Our target is a transcriptional regulator of the ArsR family. The site is a mostly helical surface, where nonpolar side chains lie alongside several charged ones.

Target sequence: MRSAGTAMDSIDDLRALRIARALGDPTRFVIYRHIIDAGEMRCGDVGVDTPVQASTVSHHLRVLSEAGLIGSRREGQGVYYRVISASLGGYLRFMRNLERKGRLHASSPV

Starting minibinder, 64 residues: MDDEDEITIEEAERILRTFAELAKKNPGEYNDFFFGVSAYLYLLYKRNGDDEAAEEVAELVRAQ

Folding the sequences together gives this model.
Amino acid sequence: MRSAGTAMDSIDDLRALRIARALGDPTRFVIYRHIIDAGEMRCGDVGVDTPVQASTVSHHLRVLSEAGLIGSRREGQGVYYRVISASLGGYLRFMRNLERKGRLHASSPV
Amino acid sequence: MDDEDEITIEEAERILRTFAELAKKNPGEYNDFFFGVSAYLYLLYKRNGDDEAAEEVAELVRAQ
Repeated sequence: MRSAGTAMDSIDDLRALRIARALGDPTRFVIYRHIIDAGEMRCGDVGVDTPVQASTVSHHLRVLSEAGLIGSRREGQGVYYRVISASLGGYLRFMRNLERKGRLHASSPV
Repeated sequence: MDDEDEITIEEAERILRTFAELAKKNPGEYNDFFFGVSAYLYLLYKRNGDDEAAEEVAELVRAQ
């Protein structure tokens, strides 16, 4: 009998995989760090003075937002982004569990 | 409350070492997870005002 979670382990696993894919792109990592450095950043300032091509910024922001890594608020006609730190906390707990499983496999190389 | 279950800087550093080792042994397989842990550490150091440690993490990411 196969594990009940073979195709999908949990909702937390799906979120962790989404986060991994969103941050596993060097361009998105640059954008994410840019927002961290500013604390909060107006949409039009995202990626300015970085190697990121301006025409791609909206796509990257959407990917980060869909992964739950950034949130937005509106003030007047402006949209502002900031990092959602709680999402990373859940991700790191998933990573800790993955690290422990890796140790078990390493101790049984066959 | 998320703060009650928060991973400490020391735990995050240990996890980073583990996945950096895994990424080195298995090029291309663990990089996504390495970047995620690196982002967490970068955020924590910046929030603590430790810009030097944050930059060290950024340098490590650039070297991968």

The binder's first helix meets target M95, R96 and E99, its second runs from target A20 and Y91 toward I36 and D37, and its third reaches target F29 and R33. Every structure and change in binding here is a computed prediction, and none has been measured. We compare each variant with the parent sequence, the best binder up to that point.

## Variant 1: L43->I/V61->A

Binder L43, in helix 2, rests against target I36 and S85, while V61, in helix 3, touches target F29. With both substitutions, the ranking is essentially unchanged, and we keep the parent. I43 holds on to I36 but loses S85, and A61 still reaches F29. These nonpolar replacements appear tolerable.

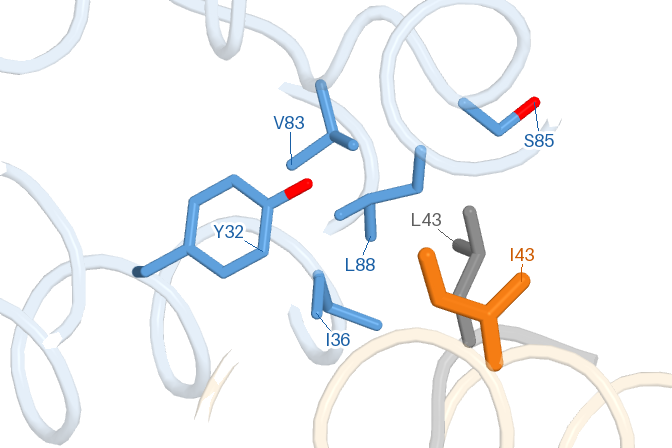
L43->I near target I36 and S85, with the old side chain gray, the new one orange and target residues blue. Here and below, any dashes link polar atoms that lie close in one sampled model; some don't hold up in repeat predictions, and the text doesn't count them.

## Variant 2: D2->E/I7->L/I15->L/E55->N

In the binder's opening loop, D2 has no lasting partner and I7 lies against target L92, R93 and R96. I15 also touches that R96, and E55 pairs with target R33. The variant scores level with the parent and is set aside. Both leucines preserve the isoleucines' contacts. N55 gives up the salt bridge, which may therefore be dispensable.

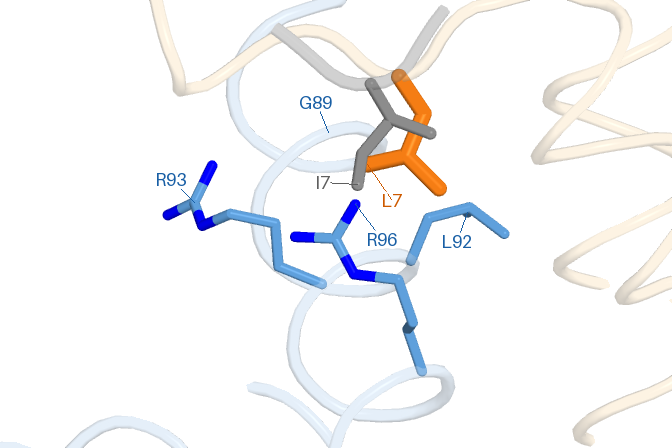
I7->L beside target L92, R93 and R96.

## Variant 3: F19->Q/F35->H/G36->A/L44->V

F19, in helix 1, touches target M95. In helix 2, F35 meets target L23 and G24, G36 grazes target L23, L88, Y91 and L92, and L44 makes no steady contact. Predicted affinity increases, and this becomes the parent sequence.

The binder shifts: A36 settles against target Y91 and H35 against target F29, while Q19 and V44 have no regular partners. Alanine may fill a small gap and steady the helix, but we cannot credit any one substitution.

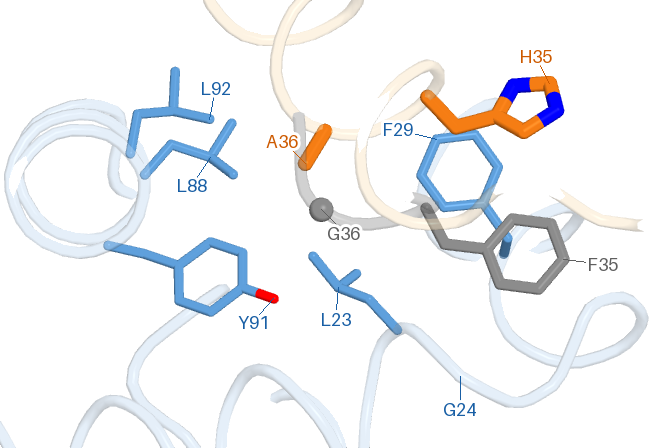
G36->A and F35->H among target L23, G24, F29 and Y91.

## Variant 4: A39->M

Midway along helix 2, A39 only brushes target F29, I36 and L88. Methionine here is predicted to stabilize the complex, and we carry it forward. The binder moves again, and M39 nestles among target L23, F29, Y32, R33 and I36. Its long, flexible side chain probably fills a largely nonpolar hollow that alanine leaves open.

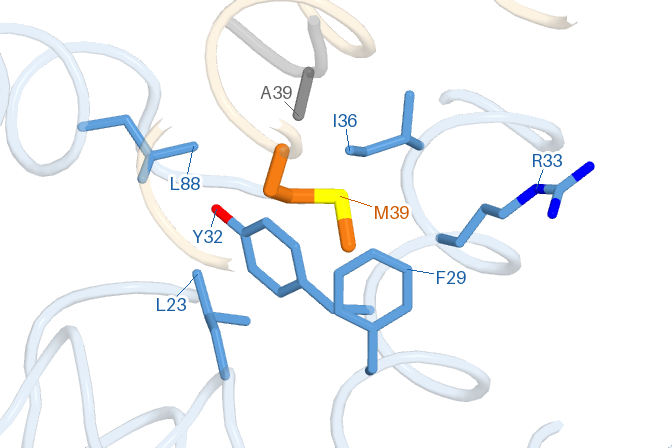
A39->M surrounded by target L23, F29, Y32, R33 and I36.

## Variant 5: L22->Y

Binder L22, in helix 1, makes glancing contact with target L104. The tyrosine variant scores far below the parent. Y22 finds no steady partner, and binder I15 and Q19 both lose target M95. Perhaps the bulkier ring disturbs how helix 1 sits.

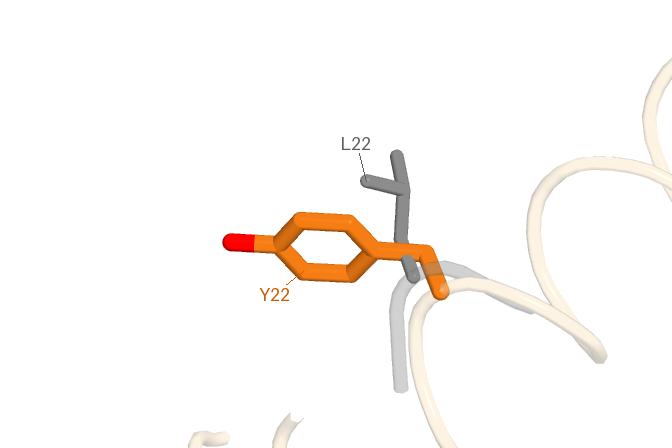
L22->Y with the old binder overlaid on the new pose and no target residue near enough to draw.

## Variant 6: E4->N/A58->S

E4, in the opening loop, skims target R93, and A58, in helix 3, skims target R33. Predicted affinity decreases sharply. S58 gains a hydrogen bond to R33, but N4 has no lasting contact and binder I15 loses target M95 and R96. New hydrogen bonds may not repay the lost packing, though we cannot separate the two substitutions.

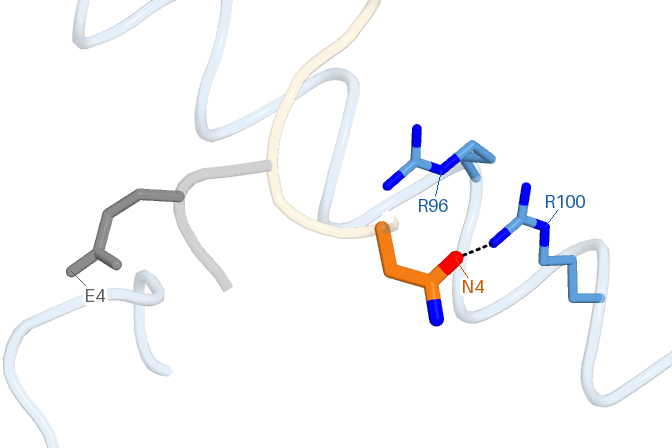
E4->N near target R96 and R100, with the old binder overlaid on the new pose.

## Variant 7: L43->K

Binder L43 now sits against target I36, V83 and S85. With lysine, the design ranks far lower. It cannot be placed reliably on the target, so we have no new contacts to read. Since isoleucine is tolerated in variant 1, the likely problem is a charge on a mostly nonpolar patch.

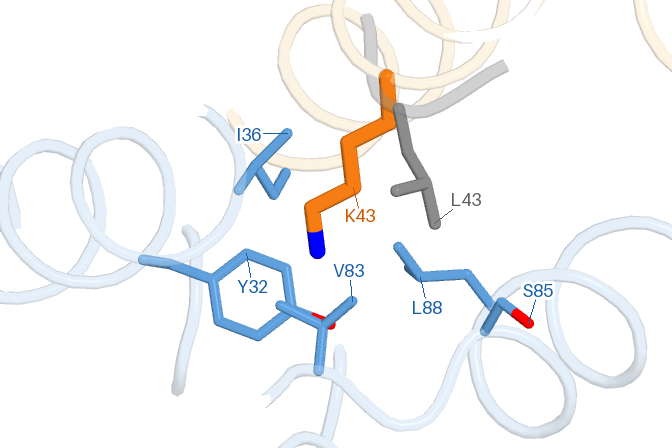
L43->K overlaid on the parent's pose, near target I36, V83 and S85.

## Variant 8: I15->K/R47->H

I15 presses against target M95, R96 and L104, while R47, in helix 2, just reaches target S85. This pair is predicted to destabilize the complex greatly, leaving its arrangement uncertain. Lysine would bring a positive charge into nonpolar packing beside target R96, although the histidine may also contribute.

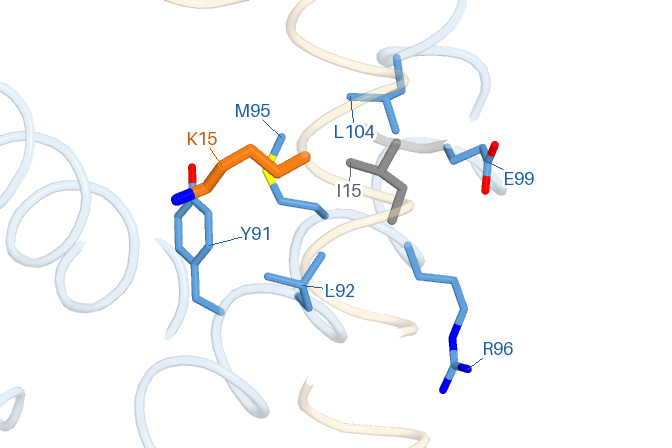
I15->K overlaid on the parent's pose, near target M95, R96 and L104.

## Variant 9: I7->V

Back in the opening loop, I7 contacts target L92, R93 and R96. Valine scores above it and joins the parent sequence. V7 keeps the same partners, while farther away binder L22 and Y30 pick up target H105. The shorter side chain may let the binder settle differently, but the local contacts do not explain the gain.

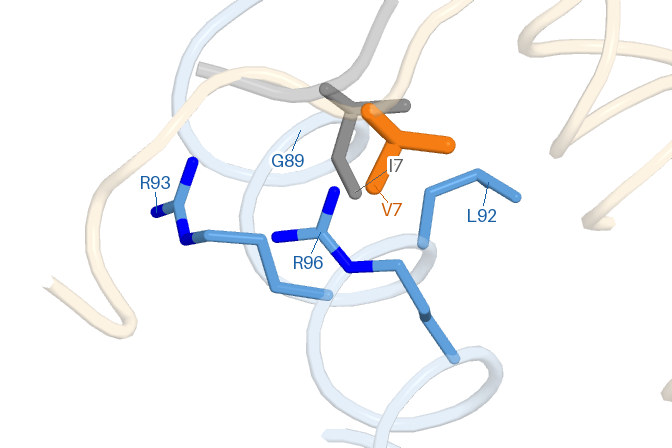
I7->V beside target L92, R93 and R96.

## Variant 10: Y40->F

Y40, in helix 2, lies across target L88, G89 and L92. Phenylalanine removes its hydroxyl group. Predicted affinity decreases steeply, and no dependable model of the complex emerges. The hydroxyl seems to matter, though the parent's packing contacts do not tell us why.

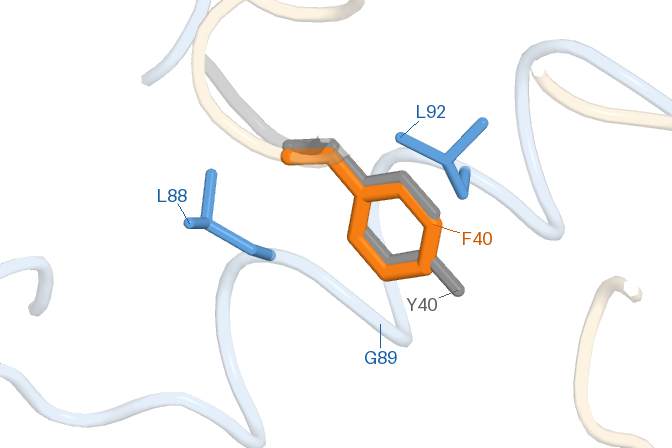
Y40->F facing target L88, G89 and L92.

## Variant 11: E6->D

Loop residue E6 lightly touches target R96, and aspartate keeps its charge on a shorter side chain. The variant ranks much lower. D6 forms a salt bridge with target R93, but the binder shifts and its I15 loses target M95 and L104. That trade may be costly in this parent.

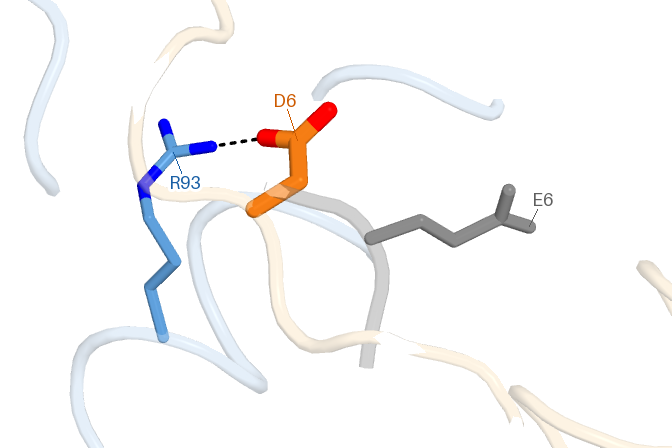
E6->D near target R93.

## Variant 12: I15->A

Here we shorten I15, the helix 1 residue lying against target M95, R96 and L104. The result falls far below the parent, with no trustworthy placement. Alanine probably cannot span the gap that isoleucine fills, or that leucine fills in variant 2.

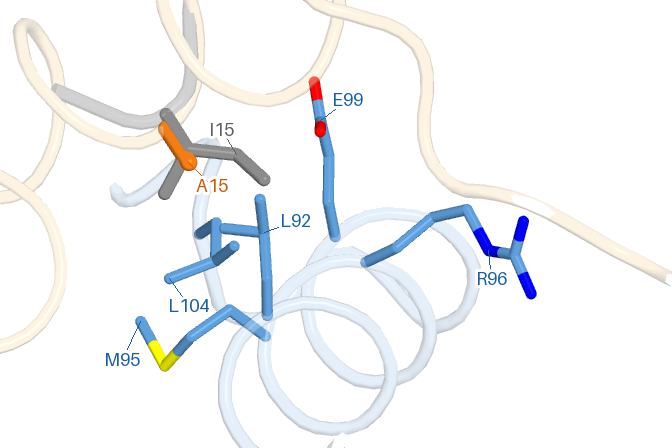
I15->A facing target M95, R96 and L104.

## Variant 13: E11->P

E11, also in helix 1, forms salt bridges with target R96 and R100. Proline is predicted to destabilize the complex severely, and the binder's position is unresolved. It removes both the negative charge and a backbone hydrogen bond donor, so lost pairing and a distorted helix are both plausible causes.

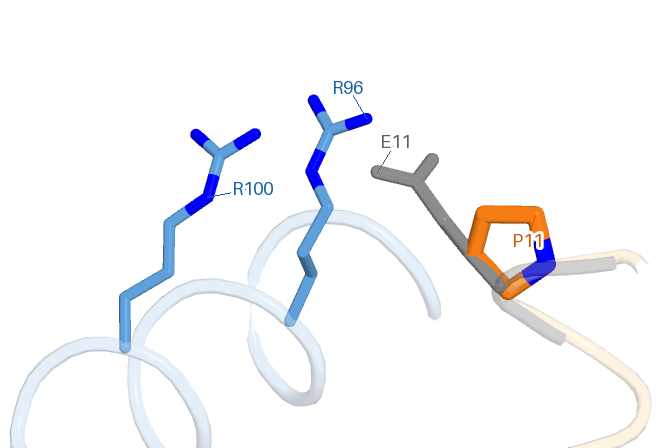
E11->P overlaid on the parent's pose, near target R96 and R100.

## Variant 14: E4->W/R14->L/A36->M/V37->Y

E4 grazes target R93, and R14 pairs with target E99. In helix 2, A36 meets target A20 and Y91, and V37 meets target Y91 and M95. This combination scores far below the parent and yields no reliable structure. Larger residues at 36 and 37 may crowd the interface, and leucine cannot keep the salt bridge, but we cannot apportion the loss.

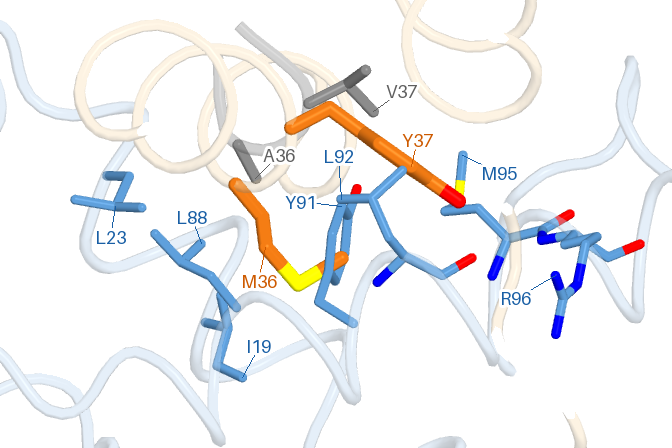
A36->M and V37->Y overlaid on the parent's pose, near target L23, Y91 and M95.

## Variant 15: M1->D/E6->D

Binder M1 has no steady contact, and E6 brushes target R96. Predicted affinity decreases by a wide margin. D1 remains unpartnered, D6 makes a backbone hydrogen bond to R96, and binder Y30 loses its bond to the backbone of target H105. These modest changes do not readily explain so large a drop.

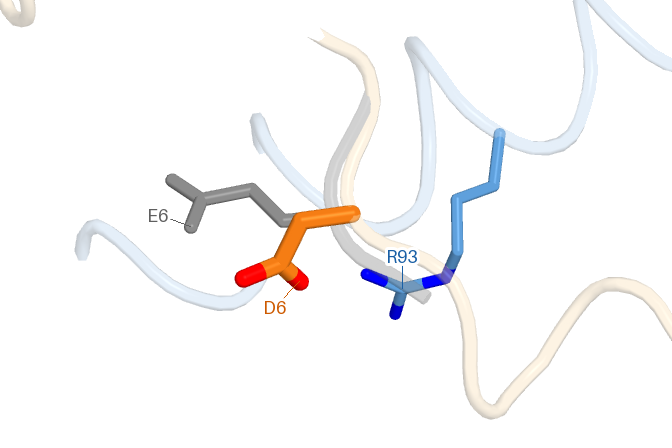
E6->D beside target R93.

## Variant 16: E6->D/F33->P

E6 again starts out brushing target R96. F33, early in helix 2, rests on target A20, Y91 and P109, with a backbone hydrogen bond to Y91. The pair ranks higher and becomes the parent sequence.

D6 bonds through its backbone to R96, P33 touches target S107, and binder E29 and Y30 engage target S108. Since E6->D alone ranks far lower, proline makes the difference in this background. It often fits near the start of a helix, and here it may make room for the target's terminal loop. We have no variant with proline alone.

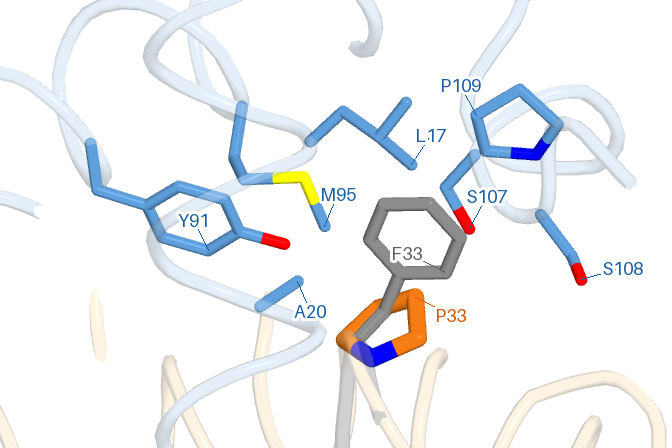
F33->P among target A20, Y91, S107 and P109.

## Variant 17: M39->N

M39 is enclosed by target L23, F29, Y32, R33, I36 and L88. Asparagine sends the design far down the ranking, with no clear docking position. A short, polar side chain presumably leaves this hollow poorly filled, consistent with methionine's advantage over alanine.

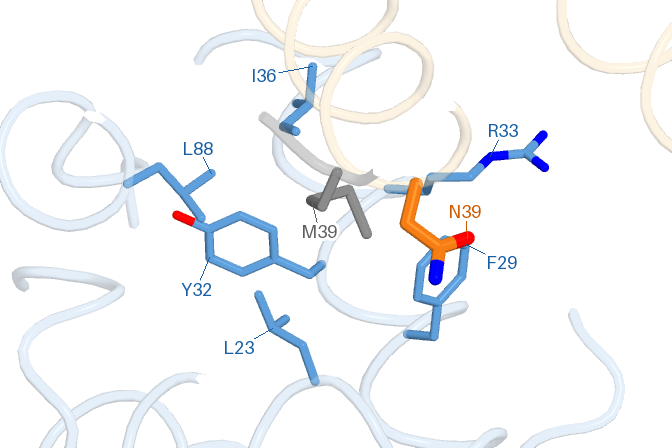
M39->N overlaid on the parent's pose, among target L23, F29, Y32 and I36.

## Variant 18: E4->F/A36->G

E4 now skims target R96, and A36 sits against target A20 and Y91. Together these substitutions are predicted to destabilize the complex strongly, and its geometry is uncertain. Glycine would remove a packing methyl group and loosen the helix, though the phenylalanine could share the blame.

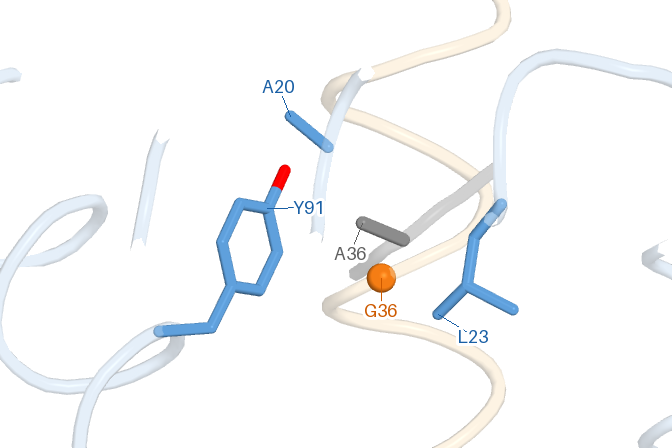
A36->G beside target A20, L23 and Y91.

## Variant 19: I15->G/L22->K/P33->W/A58->L

I15 contacts target M95 and R96, while binder L22, P33 and A58 touch target H105, S107 and R33, respectively. The variant scores far below the parent and cannot be positioned with confidence. Stripping the side chain from position 15 echoes variant 12, but the added charge and bulk elsewhere may also hurt.

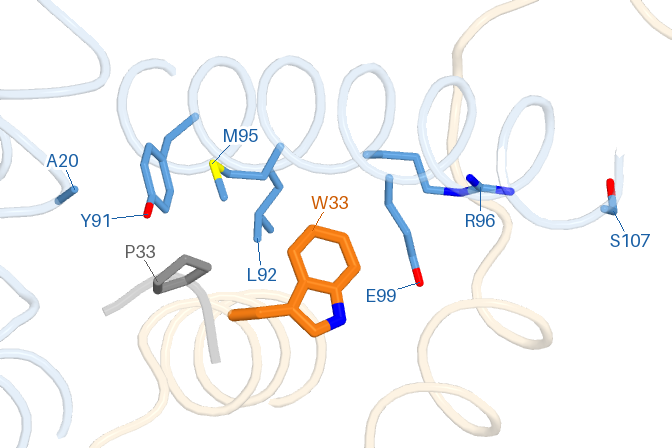
P33->W near target A20, Y91, M95 and S107.

## The design and its interface

The best design is variant 16, which ranks far higher than the start and has a confidently predicted interface. It carries E6->D/I7->V/F19->Q/F33->P/F35->H/G36->A/A39->M/L44->V.

Final sequence: MDDEDDVTIEEAERILRTQAELAKKNPGEYNDPFHAVSMYLYLVYKRNGDDEAAEEVAELVRAQ

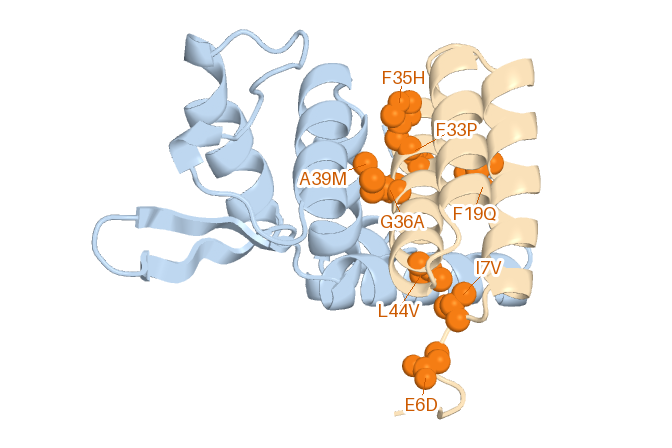
The final complex, with the target pale blue, the binder pale orange and side chains that differ from the start as orange spheres.

So what does this target want? The predictions favor a largely nonpolar face on binder helix 2. That means a long side chain like methionine at 39 for the hollow around target F29 and I36, tyrosine at 40 over target L88 and L92, and leucine or isoleucine at 43. Alanine at 36 and valine at 37 appear to fit, although that evidence comes from combined substitutions. Proline at 33, alongside D6, is favored near the target's terminal loop.

Across the interface, the predictions favor valine at binder position 7 and a sizeable aliphatic residue at 15, against target M95 and R96. Complementary charges frame this packing, with binder E11, R14 and K46 meeting target R96, E99 and D37, respectively.

They argue against lysine at binder position 43, short side chains at 15 or 39, tyrosine at 22, proline at 11 and removal of the hydroxyl at 40. They also caution us against judging a substitution by a new hydrogen bond or salt bridge, since a variant can gain one and still rank far lower.